Biochemist: The target is a four helix bundle protein from Flavobacteriaceae, possibly a single domain of it: MDYKKLDAWKHGFELVSLIYDETKSYPSEEIYGLVSQMRRSAVSIVSNIAEGSSRNSFKDYYRFIEIAYGSTVELETQVLISIRLGYLKSDSILEEITQLKKLLNGLKRYLKTKF

The starting binder is a nanobody, numbered sequentially along its chain: QVQLVESGGGLVQAGGSLRLSCGASGTDLSIYLTGWYRQASGKQRELVASILINGDTYYADSVKGRFTISRDNAKNTVYLQMNSLKPEDTAVYYCKASIVEGGRLYPYWGQGTQVTVSS

This is the structural model for those sequences.
């Protein structure tokens, strides 16, 4: 299956750009803290969706989507921390994360019907 | 119960000024991410300006240099000073205040105030 056609991958891909743009304005002391961690978490989401789609079994595919979901929750936590610390200009990234969680949950349900 | 009440909207000639106020009850805005959003007829709501919990400010490109957001903690009020108004600034303006507590986001919206700029 071409992972570039998945709504979860498309939304995750756009989220990477949003995270990179938003973290540009973080304090310099966060370069090796929240900035590095959030960018890594965002990239991990799309990377695991893509890798899962290349696997030979639906069970393996499902396992990678679970990893992508875990990275999404990690990123969500980092965004909540960023809001509380006063680093983000708006809470709109959380709307994008919420949508991505819904798409990943839908994909997980679909894959589970294939075992 | 957190409530936000906007005021200060109205009709103004192009080039004029208005000051919007967002008063809060049931909470202390100094610990919130507070912003002004606007929605023109037939368009999506957009962020205009925000004042971050740390006090830093952000402005959309379309309003930079013309609009100023500020917070008066003693009055528990966030203001939007709008100068050099243009007809394209015509919209309903909404105050939004958001807080993270217990690992959860709590967003609150006011009901909005109309700003109309005539040419």
């Amino acid at each position: 299956m071409d992972y570039k056609k998945l709504d979860a991958w498309k939304h995750g891909f756009e989220l990477v750009s949003l995270i990179y743009d938003e973290t540009k304005s973080y304090p310099s002391e966060e370069i090796y803290g929240l900035v590095s961690q959030m960018r890594r978490s965002a990239v991990s989401i799309v990377s695991n969706i893509a890798e899962g789609s290349s696997r030979n079994s639906f069970k393996d595919y499902y396992r990678f989507i679970e990893i992508a979901y875990g990275s999404t929750v990690e990123l969500e936590t980092q965004v909540l921390i960023s809001i509380r610390l006063g680093y983000l200009k708006s809470d709109s990234i959380l709307e994008e994360i919420t949508q991505l969680k819904k798409l990943l949950n839908g994909l997980k349900r679909y894959l589970k019907t294939k075992f | 119960q957190v409530q936000l009440v906007e005021s200060g909207g109205g009709l103004v000639q192009a080039g004029g000024s208005l000051r919007l106020s967002c008063g809060a009850s049931g909470t202390d805005l100094s610990i919130y991410l507070t912003g002004w959003y606007r929605q023109a007829s037939g368009k999506q709501r957009e962020l205009v300006a925000s004042i971050l919990i740390n006090g830093d400010t952000y402005y959309a490109d379309s309003v930079k240099g013309r609009f100023t957001i500020s917070r008066d903690n003693a009055k528990n009020t966030v203001y939007l000073q709008m100068n050099s108004l243009k007809p394209e600034d015509t919209a309903v303006y909404y105050c939004k205040a958001s807080i993270v507590e217990g690992g959860r986001l709590y967003p609150y919206w006011g009901q909005g105030t109309q700003v109309t700029v005539s040419s």

Where do they meet?

Structural biologist: Around the target's loop from Gly86 to Asp91 and the flanking helices. The nanobody's CDR2 lies along Arg84 to Lys89, and CDR1 and the framework also reach Lys89. CDR3 engages Asp91 and the hydrophobic Leu80, Ile83 and Leu94. All structures and binding outcomes here are predictions from modeled complexes, not measurements.

Biochemist: What impact does P107A, in CDR3, have on binding?

Structural biologist: Predicted binding strength increases. Proline and alanine both only graze the target's Asp91, so the contacts don't explain the gain. Removing proline's backbone constraint may let CDR3 settle better. This mutant becomes the working design.

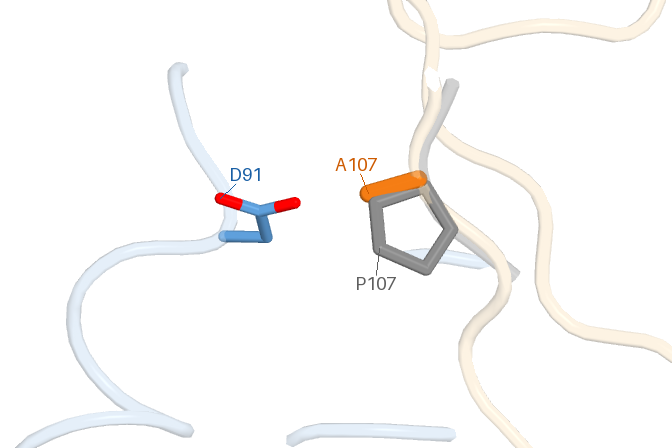
P107A beside the target's Asp91, with the old side chain gray, the new one orange and target residues blue. Throughout, dashed lines are the polar contacts of just the one model drawn; some don't hold up in repeat predictions, and the text doesn't count them.

Biochemist: How does adding L52A and Y58W, both in CDR2, compare?

Structural biologist: It probably outperforms the working design. Leu52 lies against the target's Gly86 through Lys89, whereas alanine keeps only Gly86, and the binder's Ile53 loses its packing against Arg84. Tryptophan rests on Lys89 as tyrosine does. Less bulk at 52 may let the target's loop sit more comfortably, though this mutant can't separate the replacements. Both carry forward.

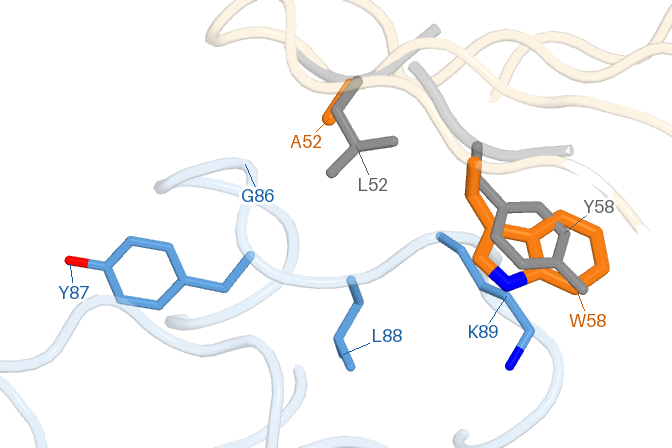
L52A and Y58W with the target's Gly86, Tyr87, Leu88 and Lys89.

Biochemist: Does a mutant with A52I and W58Y bind more tightly?

Structural biologist: No, far less tightly, by prediction. Residue 52 trades the target's Gly86 for Lys89, while 58 stays on Lys89. The binder's Leu47 also loses Lys89, and its Asn54 stops packing against Gly86. Branched isoleucine may push the loop out of place, but two things change here. We keep Ala52 and Trp58.

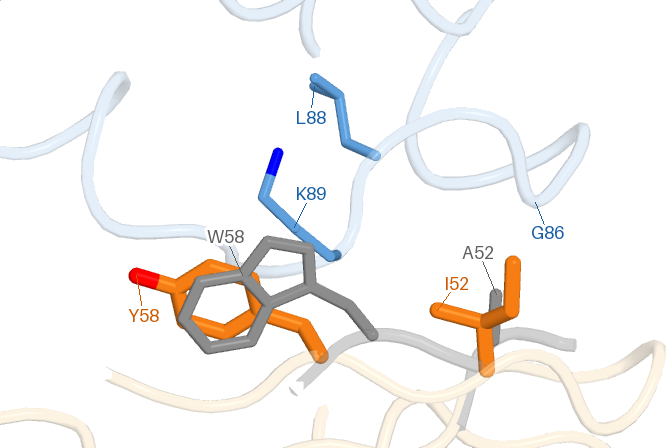
A52I and W58Y with the target's Gly86, Leu88 and Lys89.

Biochemist: What is the effect of I53T with D56N, also in CDR2?

Structural biologist: Computed binding strength increases. Ile53 only brushes the target, whereas threonine hydrogen-bonds to the backbone of Arg84. The binder's Asn54 gains a bond to the backbone of Leu85 too. Residue 56 loses its charge and remains marginal to Gly86. Helix ends often expose backbone groups that suit small polar partners, which may explain the gain, though neither replacement is isolated. Both join the working design.

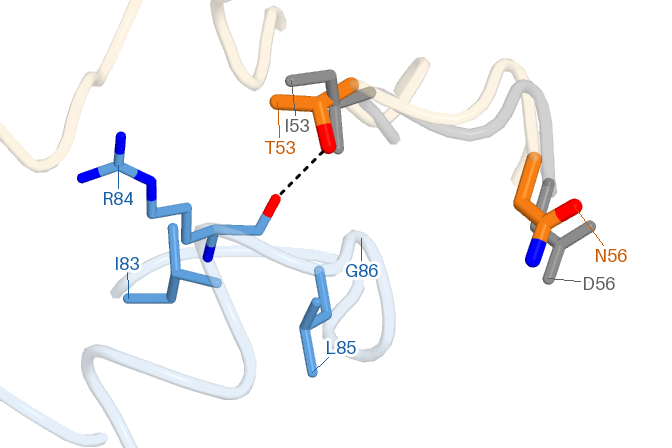
I53T and D56N with the target's Ile83, Arg84, Leu85 and Gly86.

Biochemist: How does N56G fare together with G103V, in CDR3?

Structural biologist: The pair probably underperforms the working design. Residue 56 loses its faint touch on the target's Gly86, and valine at 103 hardly reaches Leu80, just like glycine. Such small differences explain little. Exchanging glycines may alter the shapes the loops prefer. Neither is kept.

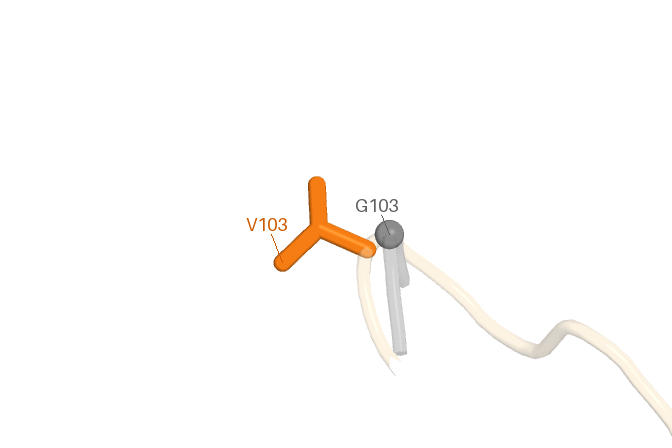
G103V, with no target residue close enough to be drawn.

Biochemist: Does S98A, in CDR3, tighten binding?

Structural biologist: No, it is predicted to bind about as tightly. Serine hydrogen-bonds to the target's Asp91, and alanine merely skims it. That bond seems dispensable, perhaps because the binder's Lys96 already forms a salt bridge with Asp91. Ser98 stays.

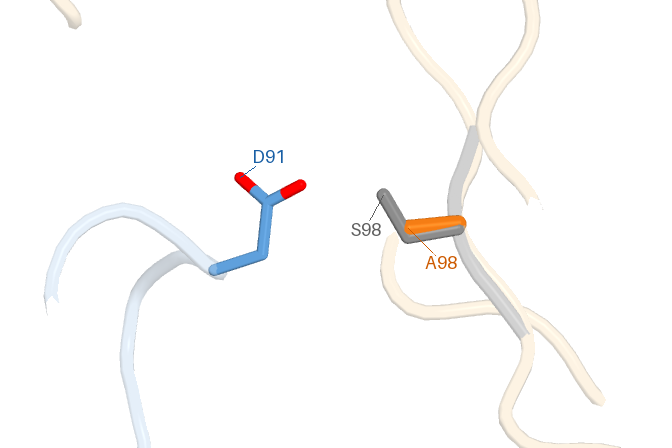
S98A beside the target's Asp91.

Biochemist: What does L33I, in CDR1, do to binding?

Structural biologist: Predicted binding strength drops sharply. Both side chains lie against the target's Lys89 and Ser90, so the contacts give no reason. Isoleucine branches closer to the backbone, and I would infer that this spot is sensitive to shape. Leu33 remains.

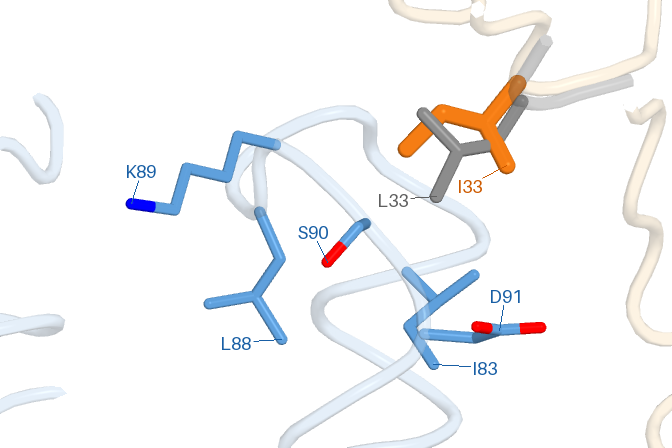
L33I with the target's Ile83 and Leu88 through Asp91.

Biochemist: How does W58Y plus S98D compare with the working design?

Structural biologist: It probably falls far short. No reliable complex emerges, so I can't say what becomes of Trp58's packing on the target's Lys89 or Ser98's bond to Asp91. Aspartate at 98 would put a negative charge beside Asp91, making repulsion a plausible cause, though the replacements come together. Both are dropped.

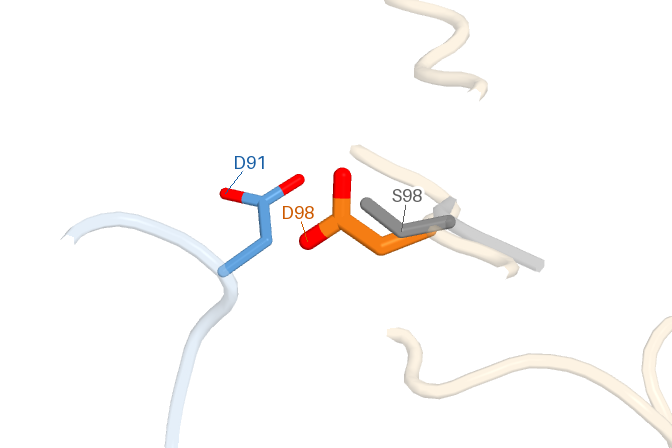
S98D near the target's Asp91, with the mutant laid onto the earlier design's pose.

Biochemist: Does L33Y bind more tightly?

Structural biologist: No, it is expected to bind far less tightly. Leucine fits against the target's Lys89 and Ser90, but with tyrosine the binder has no dependable placement. The ring may be too large. Together with the isoleucine result, this suggests that both size and shape matter at 33, so leucine stays.

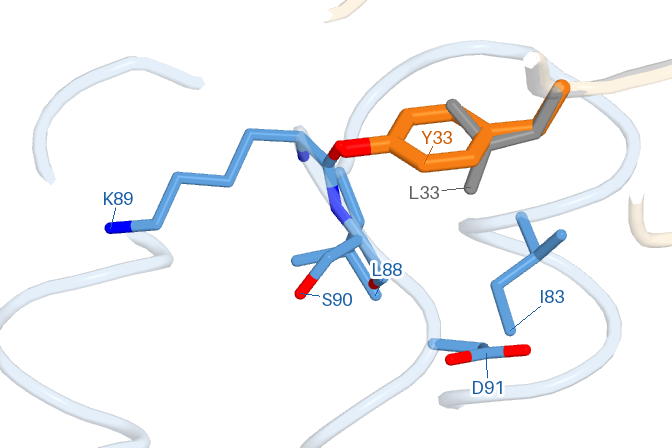
L33Y overlaid on the earlier design's pose, with the target's Ile83 and Leu88 through Asp91.

Biochemist: What impact does S50E, in CDR2, have?

Structural biologist: Modeled binding strength decreases greatly. Serine hydrogen-bonds to the backbone of the target's Lys89, and with glutamate the model can't settle on an arrangement. A nearby lysine might seem to invite an acid, but the partner here is its backbone. Glutamate is probably too long, and its charge costly to bury. We retain Ser50.

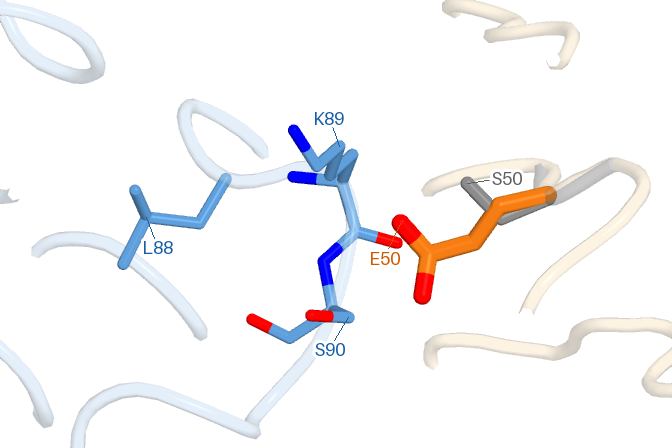
S50E laid onto the earlier design's pose, with the target's Leu88, Lys89 and Ser90.

Biochemist: How does N56S measure up?

Structural biologist: It probably matches the working design. Asparagine and serine both sit at the fringe, scarcely touching the target's Gly86, so either small polar residue seems to serve. Asn56 stays.

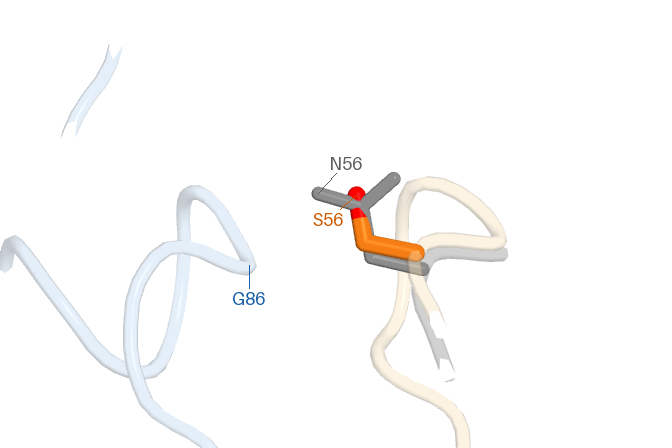
N56S beside the target's Gly86.

Biochemist: Do T53Y and G103E together give tighter binding?

Structural biologist: No, looser binding is predicted. Tyrosine keeps the bond to the target's Arg84 backbone and adds packing on Leu85. The binder's Asn56 gains a bond to the Gly86 backbone, while Asn54 stops packing on that glycine. Glutamate at 103 remains marginal to Leu80. The added contacts don't pay off, and the cause is unclear. Both mutants that replace Gly103 fare worse, but each carries another replacement. The working design stands.

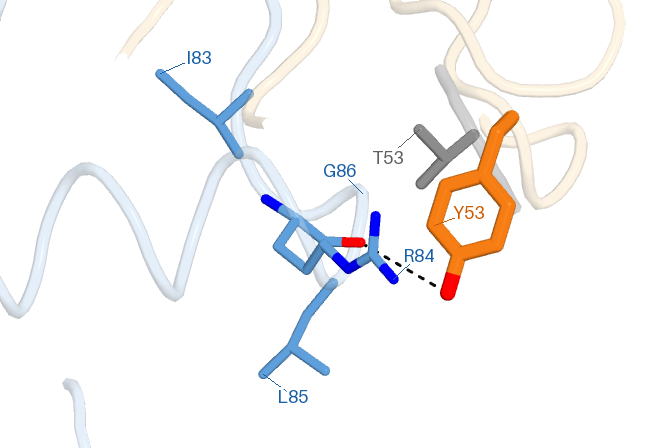
T53Y with the target's Ile83, Arg84, Leu85 and Gly86.

Biochemist: What is the effect of N54E with A107G?

Structural biologist: Computed binding strength falls steeply. Asn54 bonds to the target's Leu85 backbone and nestles against Gly86, whereas glutamate only grazes Leu85. The binder's Thr53 loses its bond to Arg84 as well, and residue 107 loses its slight contact with Asp91. Glutamate can't donate a hydrogen bond as asparagine does, which may undo this patch, although glycine could also loosen CDR3. Neither carries forward.

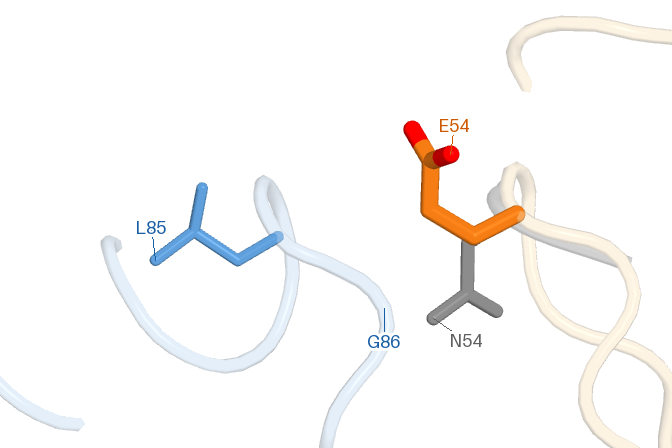
N54E with the target's Leu85 and Gly86.

Biochemist: How does W58D compare?

Structural biologist: It probably underperforms the working design. Aspartate still touches the target's Lys89, but the binder loses Leu47's packing on that lysine and Asn54's bond to Leu85. A broad ring may support the lysine's long carbon chain in a way a short acid can't. Trp58 remains.

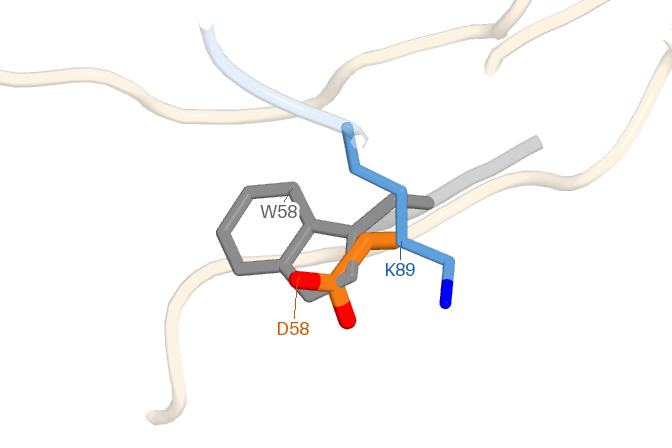
W58D beside the target's Lys89.

Biochemist: Does W58Y alone bind more tightly?

Structural biologist: No, about as tightly in the prediction. Either ring lies against the target's Lys89, and we keep tryptophan. This points to S98D as the problem in their shared mutant. It also suggests that position 52 drives the gain with alanine and the loss with isoleucine, though those comparisons have a slightly different background.

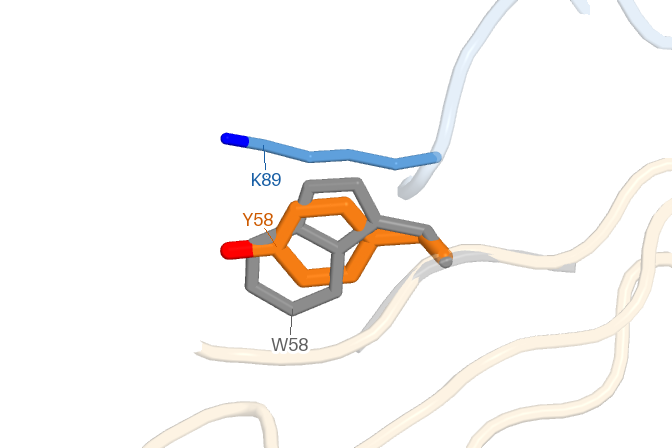
W58Y beside the target's Lys89.

Biochemist: What impact do W58E and A107H have together?

Structural biologist: Predicted binding strength decreases markedly. Glutamate keeps contact with the target's Lys89 and adds a salt bridge, and the binder's Ala52 and Asn56 now touch that lysine too. Yet Leu47 loses Lys89 and Asn54 loses its bond to Leu85, just as with aspartate. Histidine, like alanine, hardly meets Asp91. An acid at 58 may shift the lysine and disturb its surroundings, though histidine could share the blame. Both are discarded.

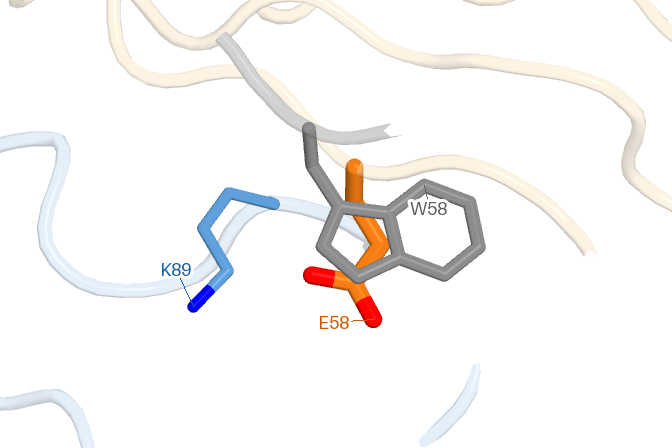
W58E beside the target's Lys89.

Biochemist: Which design is best overall?

Structural biologist: The one carrying L52A, I53T, D56N, Y58W and P107A. It is predicted to bind far better than the starting nanobody, with a confidently modeled interface: QVQLVESGGGLVQAGGSLRLSCGASGTDLSIYLTGWYRQASGKQRELVASIATNGNTWYADSVKGRFTISRDNAKNTVYLQMNSLKPEDTAVYYCKASIVEGGRLYAYWGQGTQVTVSS

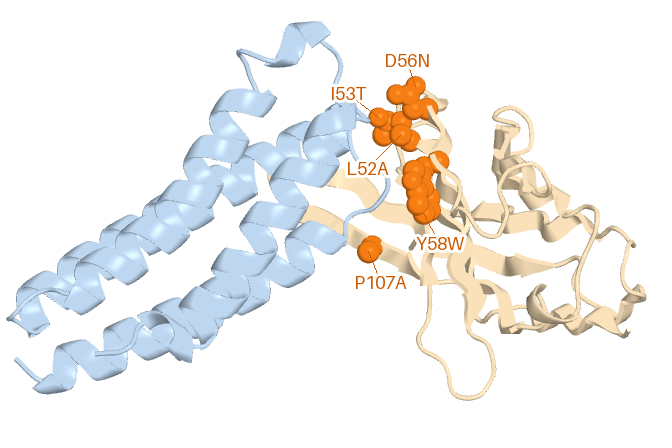
The whole final complex, with the target pale blue, the binder pale orange and side chains that differ from the start as orange spheres.

Biochemist: So what does this target want from a binder?

Structural biologist: The predictions favor a close fit around its loop. The target's Lys89 is held by the binder's Leu33, Leu47 and an aromatic ring at 58, with a small Ser50 bonding to its backbone. Along the target's Arg84 to Gly86, the favored set is a small residue at 52 and neutral hydrogen-bonding residues at 53 and 54.

In CDR3, Lys96 pairs with the target's Asp91, while Val100 and Leu105 cover Leu80, Ile83 and Leu94, though no mutant tests those three binder positions. Alanine is preferred to proline at 107. Serine or alanine serves at 98, and asparagine or serine at 56.

The predictions argue against isoleucine or tyrosine at 33 and acids at 50 or 58. Less directly, they disfavor bulk at 52, acids at 54 or 98, and replacing Gly103. They favor keeping the backbone hydrogen bonds and the packing around Lys89 over adding contacts at their expense.